# Tuning an antibody Fv against an Ig-like domain of human neuronal cell adhesion molecule

Target sequence: PTWIVKQPEYAVVQRGSMVSFECKVKHDHTLSLTVLWLKDNRELPSDERFTVDKDHLVVADVSDDDSGTYTCVANTTLDSVSASAVLS

Starting Fv, with the heavy chain (HC) and light chain (LC) each numbered sequentially: VH: EVQLVESGGGVVQPGGSLRLSCAASGFQFNQFEMSWIRQAPGKGLEWVSGIDGDGDYIYYRDSVKGRFTISRDNSRKTLYLQMNSLRAEDTAVYYCARSGAGIGIPIAFAYWGQGTTVTVSS VL: DIVMTQTPLSLPVTPGEPASISCRSNQDLVNNDGNSLLEWYLQKPGQSPRLLIYKASDRYSGVPDRFSGSGAGTDFTLRISRVEAEDVGVYYCMQSLQHPYTFGQGTKVDIK

Folding the sequences together gives this model.
């Protein structure tokens, strides 16, 4: 089974700063794991300010338009888990 | 704005080789599983090979295993299919496809390229 | 390998009337979350395939609501409530539960 061992955390940041969200996942290593980051349940904007890997989402040069709910989704073919955090 | 553009198709003799490329843009390439799916002339769709976002899990249909190699270069946002020992049965349009985004949809080929044609004939 | 069988293989339709396509698998497609990993695609003439339905019944973004999917386990149906002329093409089901992912043979939908 798949589960999130470290969830992203609520963040309040000033305009122009950088924020990082972390999502660590434990899963059955015989299965491929996909970790996706969503903003307000949609694909992230296609923008170089966003840097993504399996454990982290970094948003550089934050603007008012970046506020919202960020969700990490961990999928295998057998199951799916997610966790969310708000950026203000 | 998601775009997938395949290239590298052509005409080749049996036993020959081709390398297909799929240039990706408009999305966070390293997050998504990518696949090659082919369609022989007048025939249905056939999944060929897939690779996860960081390249750790690679899968092939049995008929191409040992002859085809899927790979990706995340810094160049490009997916590849190296095809060796080509046979007439490999003649097809080859599509590059990306998985969907969302909770519980690990494979749902939401985006497809236009395809590139491979013809294997003597 | 999981075998996907579509019926019918050819489906002549009249615009304005409903249509249905059946897809059966030789293995249960239910995952540990209770979802059936069955998808429907449409390939219009001269185009790349387009995702319509995933998880047997969930309509993908931008797909008109006249398309609906139903079924679970091994037995699945795609319905078009009122066929339009632009719905012509070949419809495929695909299982995504296990590798290799496998498609049905396709159902060609044409205007009579």

All structures and mutation effects here are computed predictions, not measurements.

## Round 1: HC Q to L at position 31 and D to V at position 52

With these mutations, the binder is predicted to be a much weaker hit than the baseline, our starting Fv. HC Q31 in CDR-H1 normally rests against target L36 and V52 and hydrogen-bonds to the W37 backbone, while HC D52 in CDR-H2 only grazes the target. The mutant has no reliable pose, so we cannot tell which polar side chain is missed.

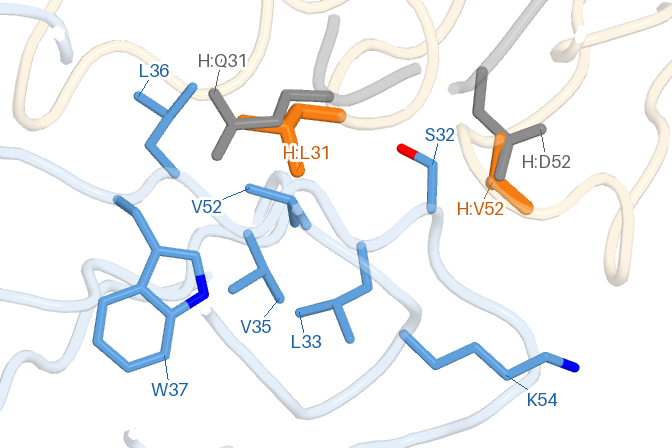
HC Q to L at 31 and D to V at 52 near target S32, L36, W37 and V52, with old side chains gray, new ones orange and target residues blue. Dashes in these pictures mark polar contacts in a single prediction; a bond that most other predictions lack is treated as absent in the text.

## Round 2: HC Q to M at position 31 and P to N at position 106

Here the pair keeps predicted binding steady, and the baseline stands. HC M31 gives up the hydrogen bond to target W37 but lies against L36, W37 and V52, so flexible packing may substitute for it. In CDR-H3, HC N106 touches target T76 and T77 just as the proline does.

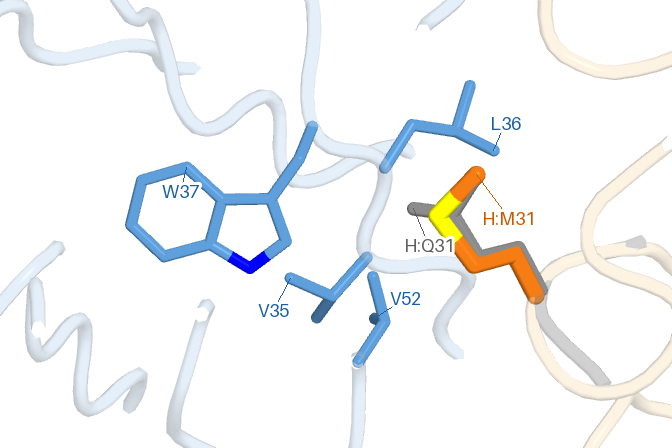
HC Q to M at 31 beside target L36, W37 and V52.

## Round 3: HC A to T at position 101 and LC N to M at position 32

If the binder acquires both, the complex is expected to be about as stable as before, so neither is kept. HC T101 in CDR-H3 still touches target E43 and now reaches L36. LC M32 in CDR-L1 preserves the packing and main-chain hydrogen bond with target L78, a bond that needs no particular side chain.

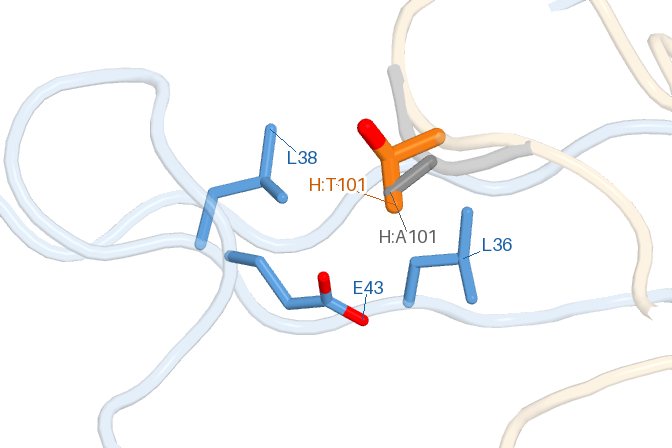
HC A to T at 101 near target L36, L38 and E43.

## Round 4: HC Y to W at position 57 and P to I at position 106

This variant's predicted grip is tighter, and it becomes the baseline. In CDR-H2, HC Y57 hydrogen-bonds to the backbone of target H29 and L31; tryptophan trades that for broader packing across loop residues T30, L31 and S32. HC I106 adds target N75 to its contacts with T76 and T77, and the backbone bond to N75 passes from HC G102 to I105. Either larger nonpolar surface could account for the gain.

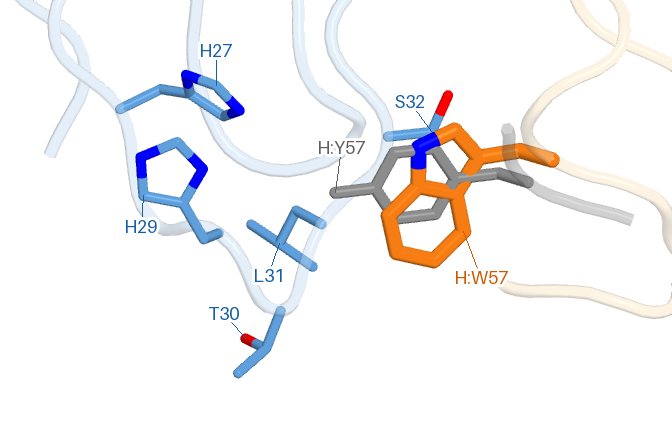
HC Y to W at 57 beside target H29, T30, L31 and S32.

## Round 5: HC F to N at position 27, HC N to H at position 30 and LC L to Y at position 97

This combination is predicted to reduce affinity, and we drop it. HC N27 gains a hydrogen bond to the target P45 backbone, HC H30 keeps the one to V52, and LC Y97 only brushes T77. However, HC Q28 shifts its backbone bond from target P45 to F50, and HC I105 loses N75. Phenylalanine at HC 27 usually supports CDR-H1 from within, so removing it may unsettle the fit.

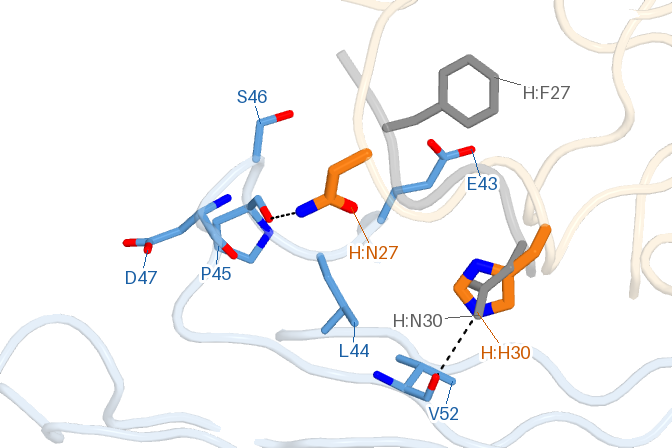
HC F to N at 27 and N to H at 30 near target P45, S46 and V52.

## Round 6: HC W to Y at position 57, HC G to Q at position 100 and LC D to E at position 33

In the prediction, this variant looks neither better nor worse, leaving the baseline unchanged. HC Y57 recovers its bond to the target H29 backbone, and HC Q100 finds no lasting partner. LC E33 keeps aspartate's contact with target D79 and its bond to the S80 backbone. Tyrosine thus seems workable at HC 57, though the accompanying mutations could mask a cost.

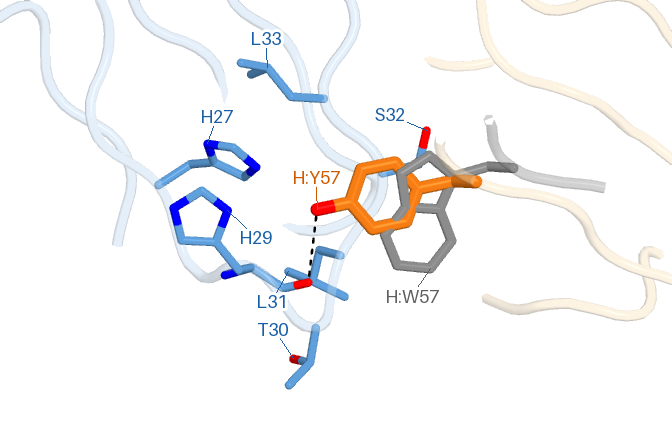
HC W to Y at 57 beside target H29, T30, L31 and S32.

## Round 7: LC N to S at position 32 and Y to F at position 101

The binder carrying these is a weaker predicted hit and is set aside. LC S32 retains the main-chain bond to target L78 and adds another to that backbone, but no longer packs against the leucine. LC F101 in CDR-L3 loses a faint contact with target T77. Since methionine at LC 32 kept the packing and was tolerated, serine may simply be too small.

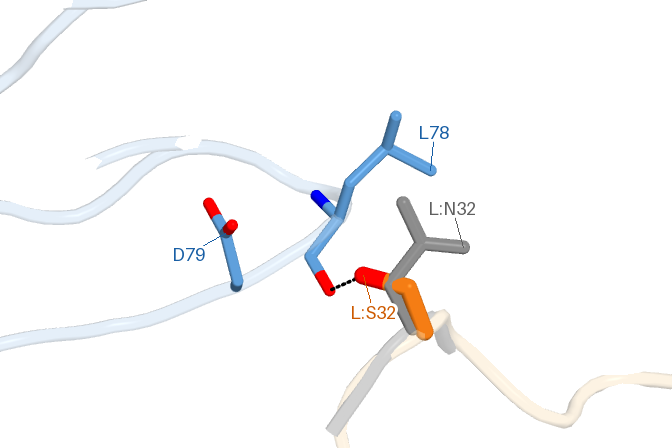
LC N to S at 32 beside target L78 and D79.

## Round 8: HC G to F at position 100, LC N to I at position 32 and LC D to F at position 33

Here the mutations sharply lower predicted binding and are discarded. LC I32 and F33 pack along target L78 to S80, but their hydrogen bonds to that backbone disappear, and LC N31 lets go of L78. Nonpolar contact appears to be a poor replacement for this polar network. HC F100 makes no stable target contact, though its bulk could also disturb CDR-H3.

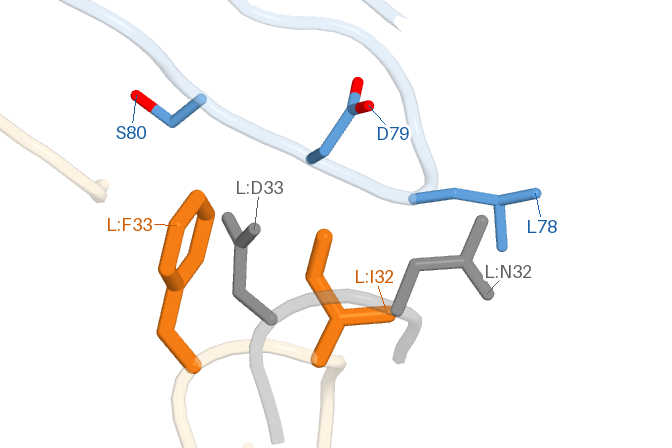
LC D to F at 33 and N to I at 32 against target L78, D79 and S80.

## Round 9: HC Q to I at position 31 and R to Y at position 98

With both mutations, the complex is expected to be far less stable, so the baseline holds. Isoleucine cannot make HC Q31's side-chain bond to target W37, and tyrosine cannot replace the salt bridge from HC R98 to target E43. No dependable pose emerges. Methionine was tolerated without the W37 bond, which points toward the lost charge or isoleucine's branched shape.

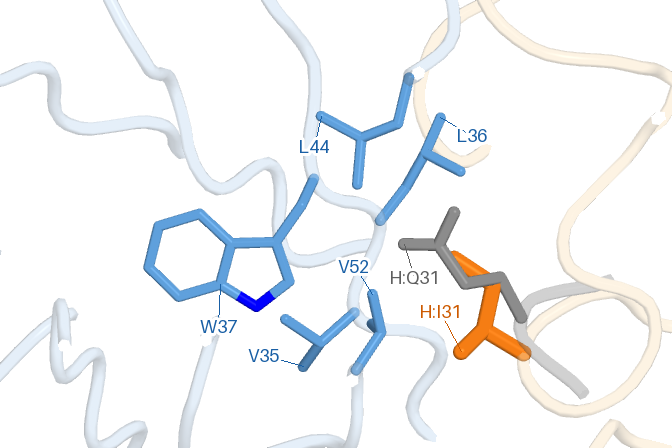
HC Q to I at 31, laid onto the earlier design's pose, near target L36, W37 and V52.

## Round 10: HC G to T at position 26, LC D to R at position 33 and LC Y to Q at position 101

The modelled grip is looser than before, and nothing carries forward. LC R33 still touches target D79 but forms no salt bridge with it, and its hydrogen bond moves from the S80 backbone to that of T2. Arginine may be too long for this spot. HC T26 stays marginal at target S46, while LC Q101 loses the light touch on T77.

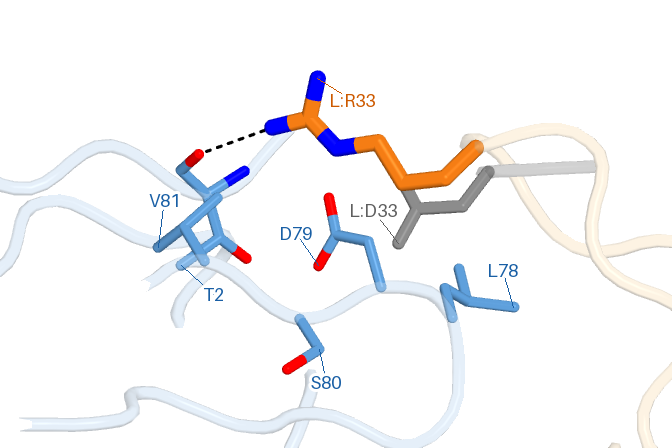
LC D to R at 33 near target T2, D79 and S80.

## Round 11: HC Y to W at position 59 and LC D to N at position 33

This pair is predicted to enhance affinity and gives us a new baseline. HC W59 in CDR-H2 packs against target S32, which tyrosine only skims. HC D52 now hydrogen-bonds to that serine too, and HC I106 reaches target S80. LC N33 keeps the D79 contact and S80 backbone bond while removing a negative charge beside an aspartate. Better packing and reduced repulsion are both plausible, and this round cannot separate them.

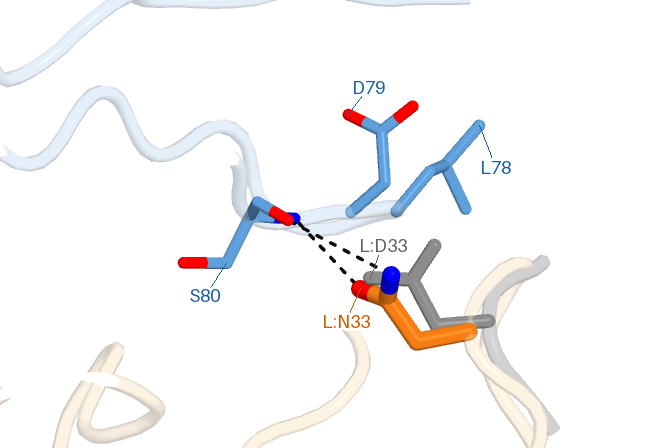
LC D to N at 33 beside target L78, D79 and S80.

## Round 12: HC G to F at position 26, Q to M at position 28 and N to H at position 30

This CDR-H1 variant looks like a better binder in the prediction, and all three mutations join the baseline. HC M28 keeps glutamine's contacts with target L44 and V52 and adds F50, a hydrophobic patch that suits a flexible nonpolar chain. HC H30 preserves the bond to the target V52 backbone, F26 hardly meets S46, and HC I106 picks up D79. Methionine is the likeliest contributor, but it is not tested alone.

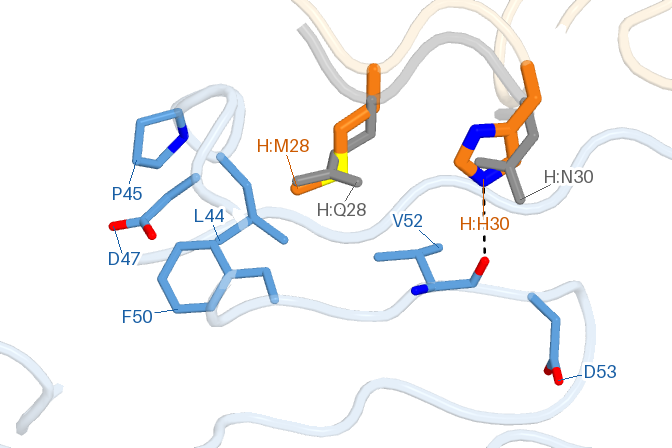
HC Q to M at 28 and N to H at 30 near target L44, F50 and V52.

## Round 13: HC D to R at position 52 and Y to F at position 111

With these, the binder is predicted to be a weaker hit, so we retain the baseline. HC R52 still hydrogen-bonds to target S32 and also reaches T34, but the neighboring HC D54 loses its salt bridge to target K54. A positive charge near that lysine may cost more than the new bond returns. HC F111, like the tyrosine, only grazes target E43.

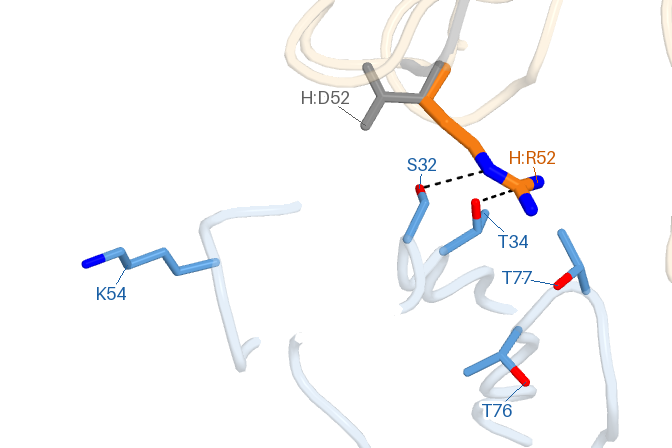
HC D to R at 52 near target S32, T34 and K54.

## Round 14: HC W to V at position 57 and I to S at position 105

Here predicted binding drops steeply, and both mutations are rejected. The mutant has no trustworthy pose, but valine is probably too small to cover target T30 to S32 as HC W57 does. HC I105 bonds to target N75 through its backbone, which serine could also do, so any harm there may come through the shape of CDR-H3.

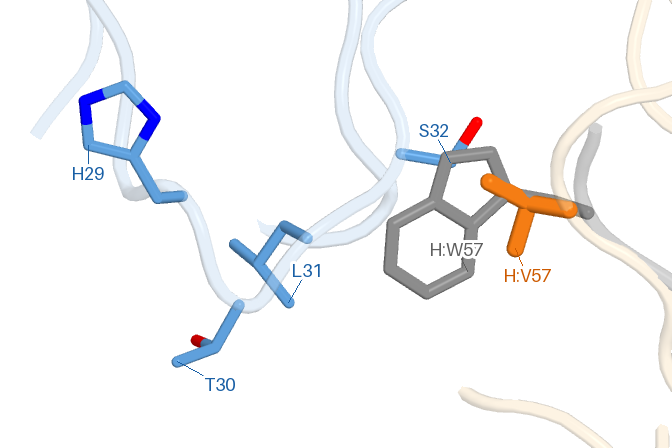
HC W to V at 57 beside target H29, T30, L31 and S32.

## Round 15: HC M to Y at position 28, Q to F at position 31 and W to Q at position 57

If the binder takes on all three, the modelled complex is much less stable, and the baseline stays. HC Y28 gains bonds to the backbone of target P45 and D47 but leaves F50. HC F31 loses the W37 bond, and its neighbor F32 comes off target L36. HC Q57 only skims the target loop from H29 to S32, again suggesting that an aromatic ring matters there.

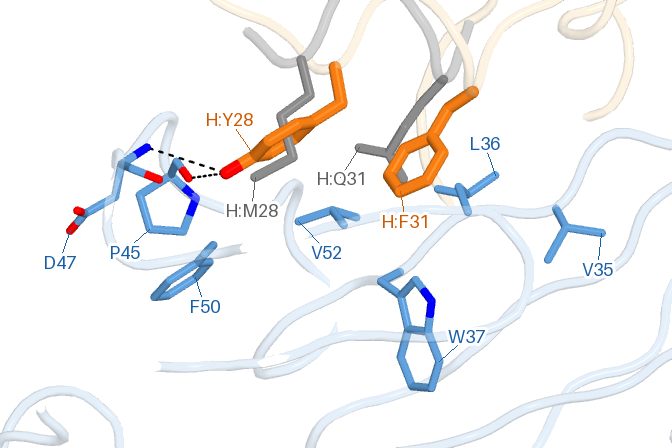
HC Q to F at 31 and M to Y at 28 near target L36, W37, P45, F50 and V52.

## Round 16: HC I to E at position 106 and LC L to R at position 97

The predicted grip loosens, so this pair is left behind. HC I106 lies against target N75, D79 and S80, whereas glutamate only brushes S80, perhaps repelled by D79. HC I103 also loses target T71, and LC N31 its bond to L78. LC R97 in CDR-L3 remains at the fringe of target T77 and L78.

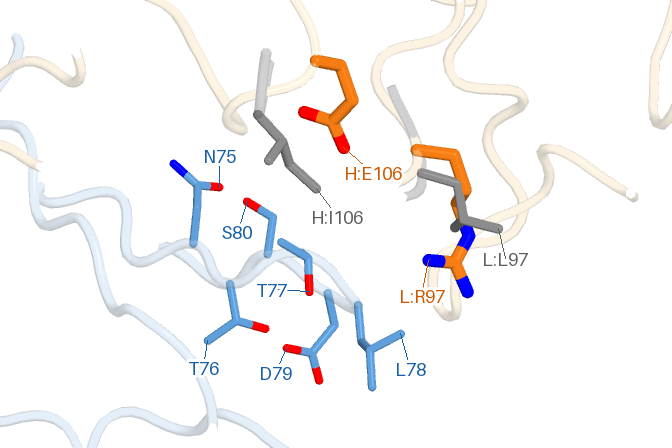
HC I to E at 106 and LC L to R at 97 near target N75, T77, L78, D79 and S80.

## Round 17: HC I to Y at position 103 and LC N to Y at position 32

These mutations are predicted to reduce affinity strongly and are not adopted. HC Y103 loses isoleucine's contact with target T71 and finds no steady replacement. HC I106 comes off target D79 and S80, and HC D52 loses its bond to S32. LC Y32 keeps its hold on target L78 and adds D79, so a poorly fitting ring in CDR-H3 is the more likely cause.

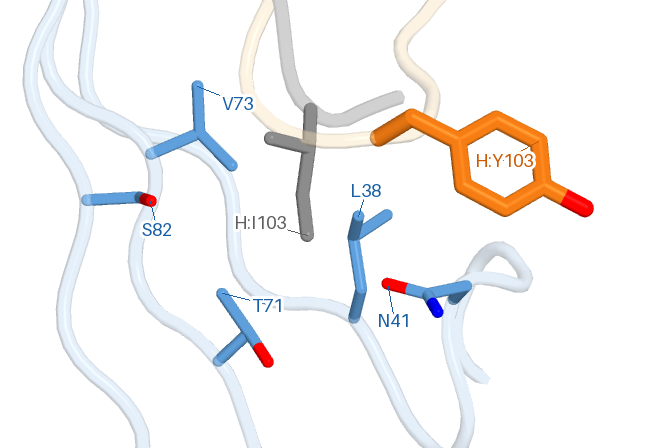
HC I to Y at 103 near target T71, V73 and S82.

## What this target wants from a binder

The best design is the baseline from round 12, combining HC F26, M28, H30, W57, W59 and I106 with LC N33. It is predicted to bind far better than the starting Fv, with moderate confidence in the modelled interface.

Final sequence: VH: EVQLVESGGGVVQPGGSLRLSCAASFFMFHQFEMSWIRQAPGKGLEWVSGIDGDGDWIWYRDSVKGRFTISRDNSRKTLYLQMNSLRAEDTAVYYCARSGAGIGIIIAFAYWGQGTTVTVSS VL: DIVMTQTPLSLPVTPGEPASISCRSNQDLVNNNGNSLLEWYLQKPGQSPRLLIYKASDRYSGVPDRFSGSGAGTDFTLRISRVEAEDVGVYYCMQSLQHPYTFGQGTKVDIK

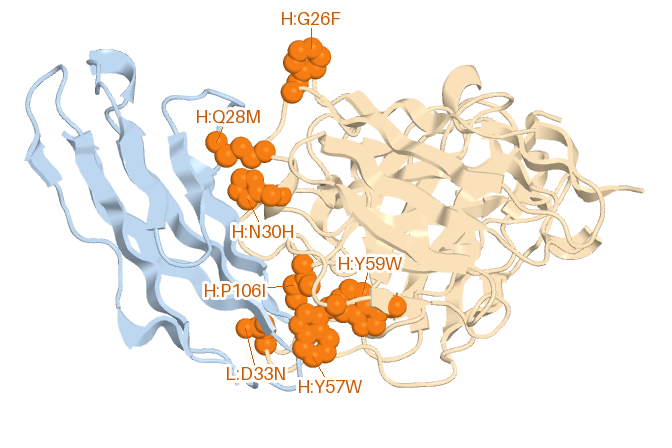
The final complex, with the target pale blue, the binder pale orange and side chains that differ from the start shown as orange spheres.

Because every round combines mutations, preferences at single positions remain inferences. The predictions favor a flexible hydrophobe at HC 28 against target L44, F50 and V52, a hydrogen-bonding residue at HC 30 for the V52 backbone, and unbranched glutamine or methionine at HC 31 beside L36 and W37. They favor aromatics at HC 57 and 59 over the target loop from T30 to S32, and isoleucine at HC 103 and 106 against T71 and the surface formed by N75, D79 and S80.

They also favor keeping the polar anchors: HC R98 with target E43, HC D54 with K54, HC D52 with S32, and the HC I105 backbone with N75. LC 31 to 33 should follow the backbone of target L78 to S80, with enough side chain at LC 32 to pack on L78 and a short, neutral hydrogen-bonding residue at LC 33.

The changes to avoid, on these predictions, are removing the ring at HC 27 or 57, placing arginine at HC 52 or LC 33, putting an acid at HC 106 or a bulky ring at HC 103, and trading the CDR-L1 hydrogen bonds for nonpolar bulk. A new hydrogen bond seldom appears to pay when it comes with the loss of existing packing or a salt bridge.